Student: A lysine juts from this site on SdhE, an FAD assembly factor from Rhodobacterales, with acidic residues close by. How does an antibody Fv meet it?

The target sequence is: MTELHEHRIKRLKMRSMRRGIKEMDLILQHFAERQLDGMDDAGLGQYDAMLNENDHDLYQWVTGQVAPPEPYAALIAAIRNDLPGHHV

The starting Fv is: VH: QVQLVQSGAEVKKPGSSVKVSCKASGGSIRIYATHWVRQAPGQGLEWMGEIVPLLDYTDYNQRFKGRVTITADESTSTAYMELSSLRSEDTAVYYCARRPDDSSGSQLAIWGQGTLVTVSS VL: DIVMTQTPLSLSVTPGQPASISCRSSQSLLRNPNITDLHWYLQKPGQSPQLLIYEVSNRESGVPDRFSGSGSGTDFTLKISRVEAEDVGVYYCMQNVQAPYTFGQGTKLEIK

Predicted starting complex, target first:
Amino acid sequence: MTELHEHRIKRLKMRSMRRGIKEMDLILQHFAERQLDGMDDAGLGQYDAMLNENDHDLYQWVTGQVAPPEPYAALIAAIRNDLPGHHV
Amino acid sequence: QVQLVQSGAEVKKPGSSVKVSCKASGGSIRIYATHWVRQAPGQGLEWMGEIVPLLDYTDYNQRFKGRVTITADESTSTAYMELSSLRSEDTAVYYCARRPDDSSGSQLAIWGQGTLVTVSS
Amino acid sequence: DIVMTQTPLSLSVTPGQPASISCRSSQSLLRNPNITDLHWYLQKPGQSPQLLIYEVSNRESGVPDRFSGSGSGTDFTLKISRVEAEDVGVYYCMQNVQAPYTFGQGTKLEIK
């Protein structure tokens, strides 16, 4: 069964704010509110997969402490680039 | 392990302002929330607010109604809390707190030593 | 605001005996199905608060295993299986599921 685009976006936004680390909630909620509506199916699919990763690993990637694994490199870069006060 | 080192005790007159500093020694303040909590003499703990510099994010306890301003200087790894329009009931020990660098534990796992602010005429 | 109510507010305990402190919240502290944002702190005389238990039941590094936490929803308990002299101080529960983050009133533990 194919998930409706609007339902998928709503589900991903909800999962973005239900992390195991409070700071991670803030980072992903910020990104999801601003960017998910504009992402294509491939990007949304990869975001969906990324949300299954360990929250401590995700936090290290989005904060630049550890390089993200290859599948998520572009996505993590996009998340980091969307942060307030970050410049390209 | 990061340590939080706060500025020294202050004596202030009513109506003035105080700015307390909290330096994160051995770590960065950019990616973690820094919280401010106060404790009046013989009383419990009261959360004042937080800052996450990476996100340009602040949140304040509405009890203080704009009297509190929390800022950070990433170049010196120092967070600040400024309380304005001081009253005698603002006499308290002011603490900063944050989570460890390994993202474990409570957000208020590591505490500064506290800064006594005395407001008297 | 979430109100955190501790009982008792004061305890006098003979060394080696157990102690139990209750914390009740005015709303559920569940952040998601796996995380409840209820934490316990000890403030020893003249010191800053220090974390004992995070997320209901996880002991912070260096905390003796005589400390344990339990509970769910709105009702939580801190237990000390065998109180020692170094356990003297004020115990606080705290929630950070919803701002403003709030603490219980504190429970003062003394040795008799």

Tutor: Target Lys22 lies against VH Gln107 and VL Arg31, while its neighbour Glu23 forms a salt bridge with VH Arg99. Binder residues carry VH or VL, numbered sequentially along each chain; unlabelled residues are the target's. All structures and binding changes here are computed, not measured.

Student: VH Leu54 rests on Leu83, and VH Asp56 grazes Pro84. True or false: VH leucine 54 to serine, with VH aspartate 56 to asparagine, strengthens binding.

Tutor: False; predicted binding is essentially unchanged, so neither is kept. The serine only skims Leu83, while the asparagine settles against Pro84. Loss and gain may cancel.

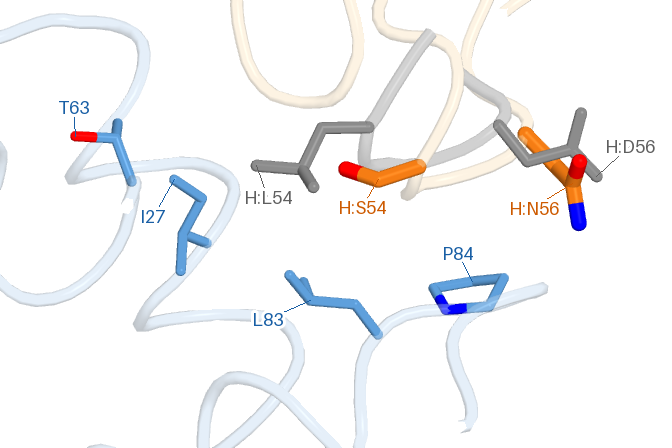
VH leucine 54 to serine and aspartate 56 to asparagine near Leu83 and Pro84, with old side chains gray, new ones orange and target residues blue. Only one of the repeated predictions is pictured each time, with dashes for its possible hydrogen bonds; the text counts only contacts that most of the models share.

Student: VH Leu55 sits against Leu26 and Ile27. What does VH leucine 55 to glutamine do to complex formation?

Tutor: It is predicted to be disfavoured. No reliable pose emerges, but a polar amide probably suits this greasy stretch of helix poorly.

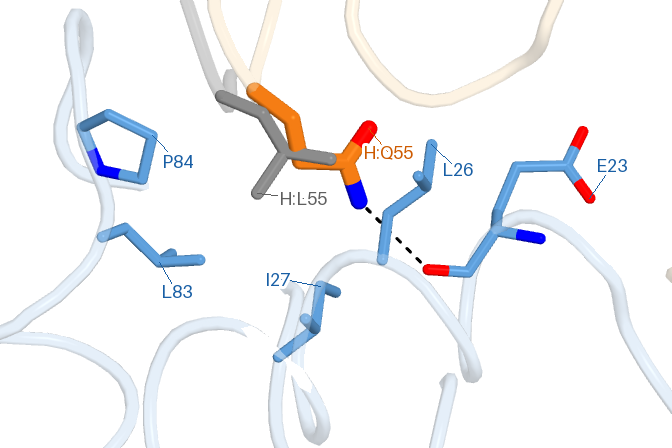
VH leucine 55 to glutamine, beside target Leu26 and Ile27.

Student: VL Val97 brushes Lys22. Can VL valine 97 to isoleucine out-bind the starting design?

Tutor: No, it ties in the prediction. Its backbone hydrogen-bonds to Lys22, but the extra carbon seems to offer little. Valine stays.

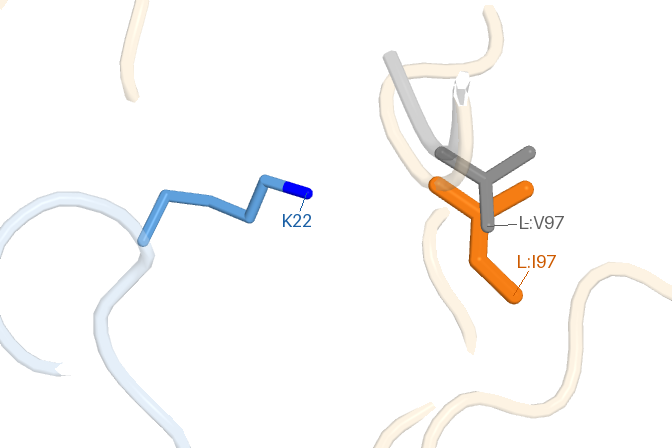
VL valine 97 to isoleucine, beside target Lys22.

Student: VL Arg31 makes a salt bridge with Asp25 while lying against the positive Lys22. True or false: VL arginine 31 to tyrosine strengthens binding.

Tutor: True, predicted binding improves greatly, making this the best design so far. The ring nestles against Arg18, Gly20 and Lys22, and the tyrosine hydrogen-bonds to Asp25. It likely relieves charge repulsion while still giving the aspartate a partner.

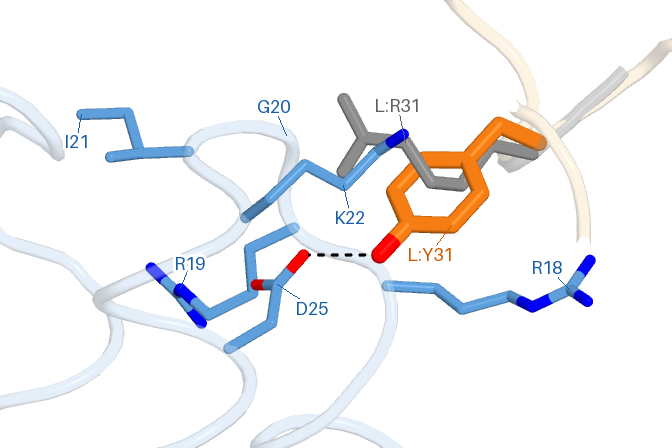
VL arginine 31 to tyrosine, among target Arg18, Gly20, Lys22 and Asp25.

Student: With that tyrosine carried forward, VH Leu55 touches Leu26, Ile27 and Leu83. How does VH leucine 55 to aspartate affect complex formation?

Tutor: It is predicted to be strongly disfavoured. There is no trustworthy pose to inspect, though burying a charge among hydrophobic side chains is plausibly costly.

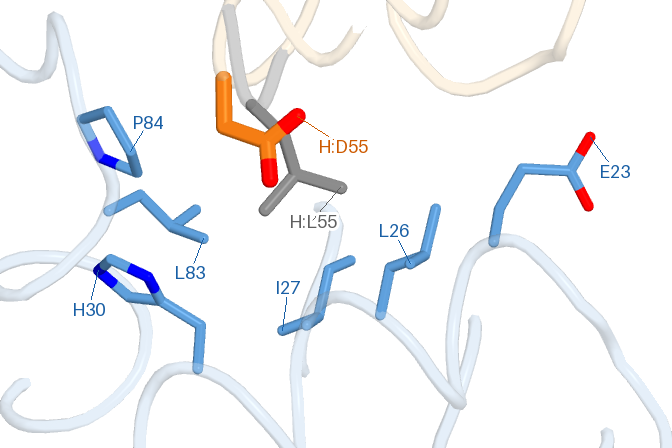
VH leucine 55 to aspartate, laid onto the earlier design's pose near target Leu26, Ile27 and Leu83.

Student: VH Ile31 contacts Tyr59, Thr63 and Gln65, and its backbone hydrogen-bonds to Tyr59. Can VH isoleucine 31 to leucine out-bind the best design so far?

Tutor: No, it is predicted to fall far short. Leucine keeps the backbone bond and Thr63 but trades its other packing for Val88. Elsewhere, contacts with Glu23, Leu83 and Pro84 are lost as others form, so the different branching may shift how VH sits.

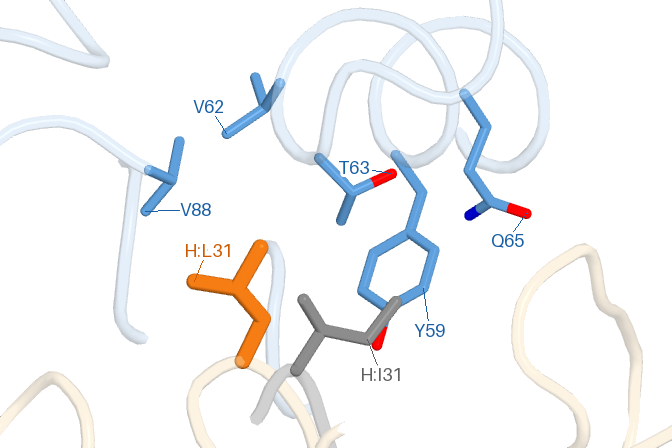
VH isoleucine 31 to leucine, near target Tyr59, Thr63, Gln65 and Val88.

Student: VL Asn32 hydrogen-bonds to the backbone of Arg18 and Arg19. True or false: VL asparagine 32 to lysine strengthens binding.

Tutor: False; modelled binding gets much weaker. Lysine lies along both arginines and keeps the bond to Arg19 but loses that to Arg18. A long, positive side chain probably fits this basic loop poorly.

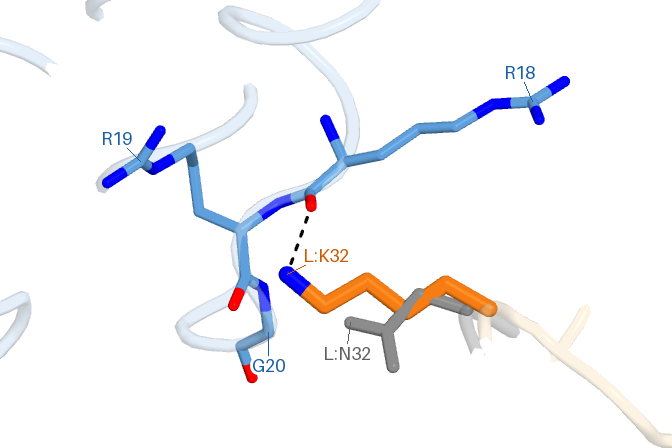
VL asparagine 32 to lysine, beside target Arg18 and Arg19.

Student: VH Ala33 touches Glu23 and bonds to it through the backbone, while VL Val97 grazes Arg18. Predict the outcome of VH alanine 33 to lysine with VL valine 97 to tryptophan.

Tutor: Complex formation is predicted to be disfavoured. The new lysine preserves alanine's contacts and the tryptophan hardly reaches the target, while VH positions 54 to 56 lose packing. Added bulk may displace that loop, but neither substitution can be blamed alone.

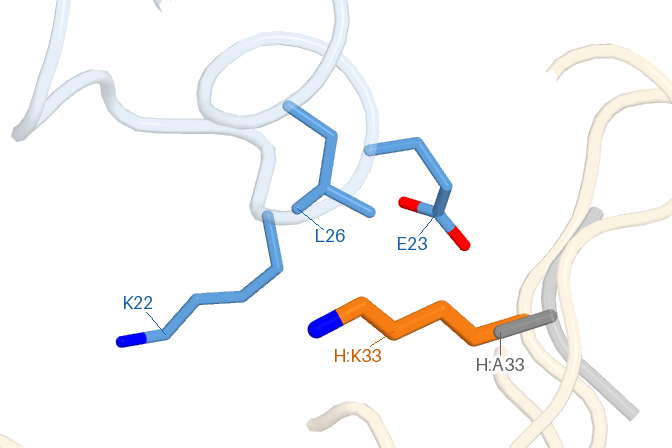
VH alanine 33 to lysine, near target Lys22, Glu23 and Leu26.

Student: VH Arg30 has no lasting target contact, and VH Ile31 still meets Tyr59, Thr63 and Gln65. Can VH arginine 30 to serine with VH isoleucine 31 to glycine out-bind the best design so far?

Tutor: Yes, it is predicted to, and both are carried forward. Glycine keeps the backbone bond to Tyr59, and VH Tyr32 now engages Tyr59 and Gln65. Less bulk may let the loop settle, although similar tyrosine contacts appear with leucine at VH 31, so they cannot alone explain the gain. This step does not separate the two substitutions.

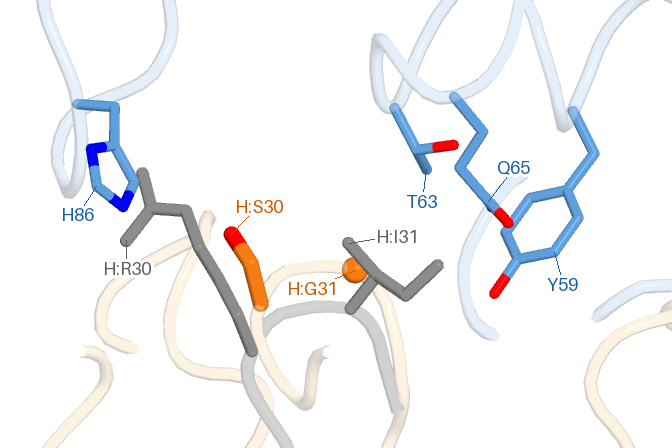
VH arginine 30 to serine and isoleucine 31 to glycine, near target Tyr59, Thr63, Gln65 and His86.

Student: VH Tyr32 leans on Tyr59 and Gln65, hydrogen-bonding to the latter. True or false: VH tyrosine 32 to phenylalanine strengthens binding.

Tutor: False; computed binding is about the same, and tyrosine stays. Phenylalanine keeps the packing without the hydrogen bond, suggesting that the ring matters more than the hydroxyl.

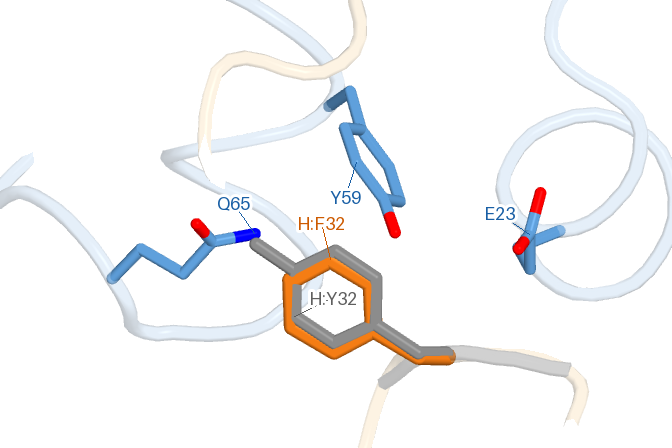
VH tyrosine 32 to phenylalanine, beside target Tyr59 and Gln65.

Student: VL Tyr31 covers Arg18, Gly20 and Lys22, with hydrogen bonds to Arg18 and Asp25. What does VL tyrosine 31 to aspartate do to complex formation?

Tutor: It is predicted to be disfavoured. Aspartate gains a salt bridge with Lys22, which apparently cannot repay the lost packing and hydrogen bonds.

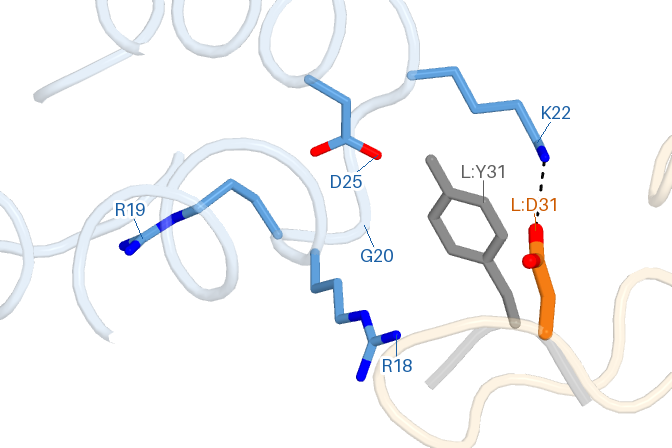
VL tyrosine 31 to aspartate, among target Arg18, Lys22 and Asp25.

Student: VL Asn32 still holds the backbone of Arg18 and Arg19. Can VL asparagine 32 to phenylalanine out-bind the best design so far?

Tutor: No, its predicted binding falls far short. The ring rests on Arg18 but cannot make asparagine's hydrogen bonds. Together with the lysine result, this suggests a need for a compact polar group.

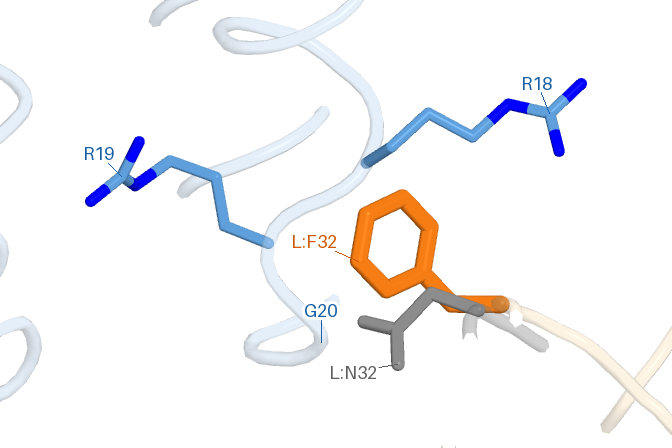
VL asparagine 32 to phenylalanine, beside target Arg18 and Arg19.

Student: VH Ala33 meets Glu23, and VL Tyr31 reaches from Arg18 to Asp25. True or false: VH alanine 33 to threonine with VL tyrosine 31 to arginine strengthens binding.

Tutor: False; binding is expected to be much weaker. Threonine adds a hydrogen bond to Glu23, and arginine regains the Asp25 salt bridge, but the ring's packing is gone. Undoing the earlier gain is the likely cause, though threonine may contribute.

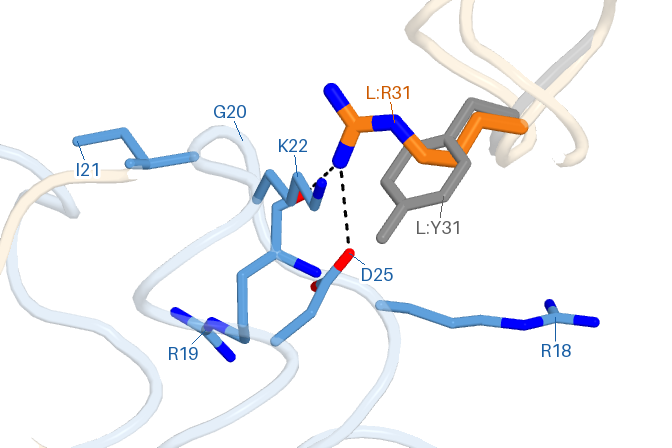
VL tyrosine 31 to arginine, among target Arg19, Lys22 and Asp25.

Student: VH Tyr32 contacts Tyr59 and Gln65, and VH Leu55 nests among Leu26, Ile27, His30 and Leu83. Predict the outcome of VH tyrosine 32 to valine with VH leucine 55 to tryptophan.

Tutor: Complex formation is predicted to be strongly disfavoured. Valine scarcely reaches Tyr59, and tryptophan leaves Leu26 and His30 for Glu23 and Thr63. One may be too small and the other too large, but their effects are entangled.

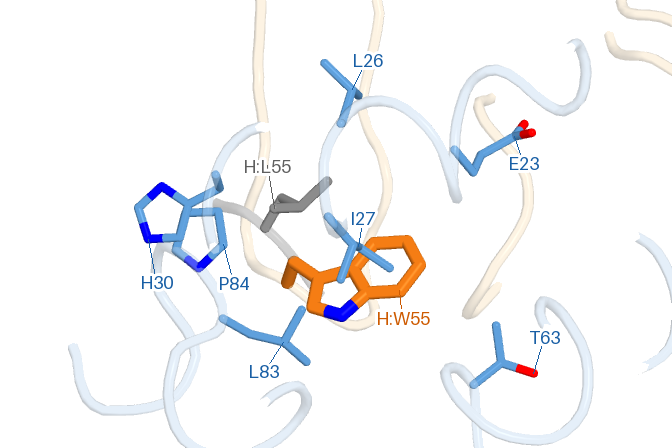
VH leucine 55 to tryptophan, among target Leu26, Ile27, His30 and Leu83.

Student: VH Tyr57 lies on Leu26, and VL Tyr31 on Arg18, Gly20 and Lys22. Can VH tyrosine 57 to phenylalanine with VL tyrosine 31 to leucine out-bind the best design so far?

Tutor: No, it falls far short in the prediction. Phenylalanine keeps Leu26, whereas leucine only brushes the loop and has no bond to Asp25. VL Asp37 also loses its salt bridge with Lys22. That points toward the VL substitution without isolating it.

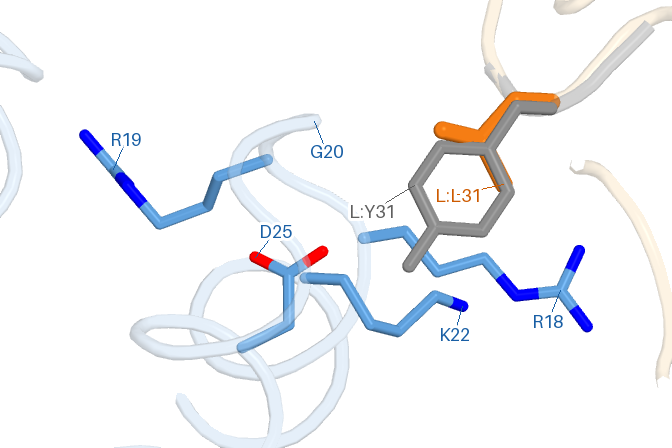
VL tyrosine 31 to leucine, among target Arg18, Gly20, Lys22 and Asp25.

Student: Which design comes out best overall?

Tutor: The one combining VL Tyr31, VH Ser30 and VH Gly31, predicted to bind far better than the start, with a confidently modelled interface: VH: QVQLVQSGAEVKKPGSSVKVSCKASGGSISGYATHWVRQAPGQGLEWMGEIVPLLDYTDYNQRFKGRVTITADESTSTAYMELSSLRSEDTAVYYCARRPDDSSGSQLAIWGQGTLVTVSS VL: DIVMTQTPLSLSVTPGQPASISCRSSQSLLYNPNITDLHWYLQKPGQSPQLLIYEVSNRESGVPDRFSGSGSGTDFTLKISRVEAEDVGVYYCMQNVQAPYTFGQGTKLEIK

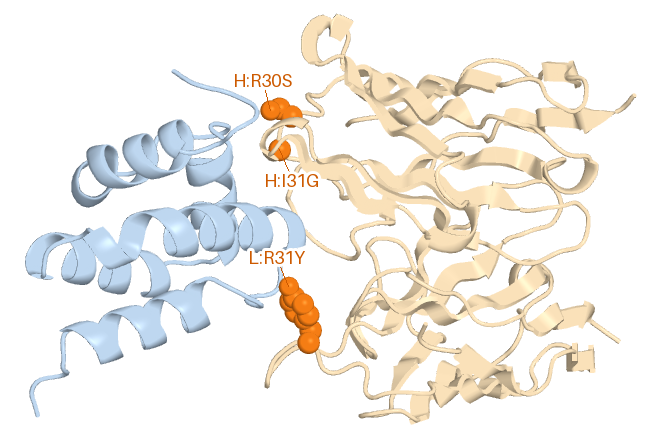
The whole final complex, with the target pale blue, the binder pale orange and side chains that differ from the start as orange spheres.

Student: So what does this target want from a binder?

Tutor: Along the stretch from Arg18 to Asp25, the predictions favour tyrosine at VL 31, which both packs and hydrogen-bonds, and asparagine at VL 32 to hold the target backbone. VL Asp37 and VH Arg99 supply opposite charges for Lys22 and Glu23, though neither is varied here. The hydrophobic patch around Leu26 and Ile27 suits leucine at VH 55. Near Tyr59, the predictions favour small residues together at VH 30 and 31, and probably an aromatic ring at VH 32.

They argue against polar or charged groups at VH 55, leucine at VH 31, long or bulky replacements at VL 32, and giving up the VL 31 tyrosine for a salt bridge.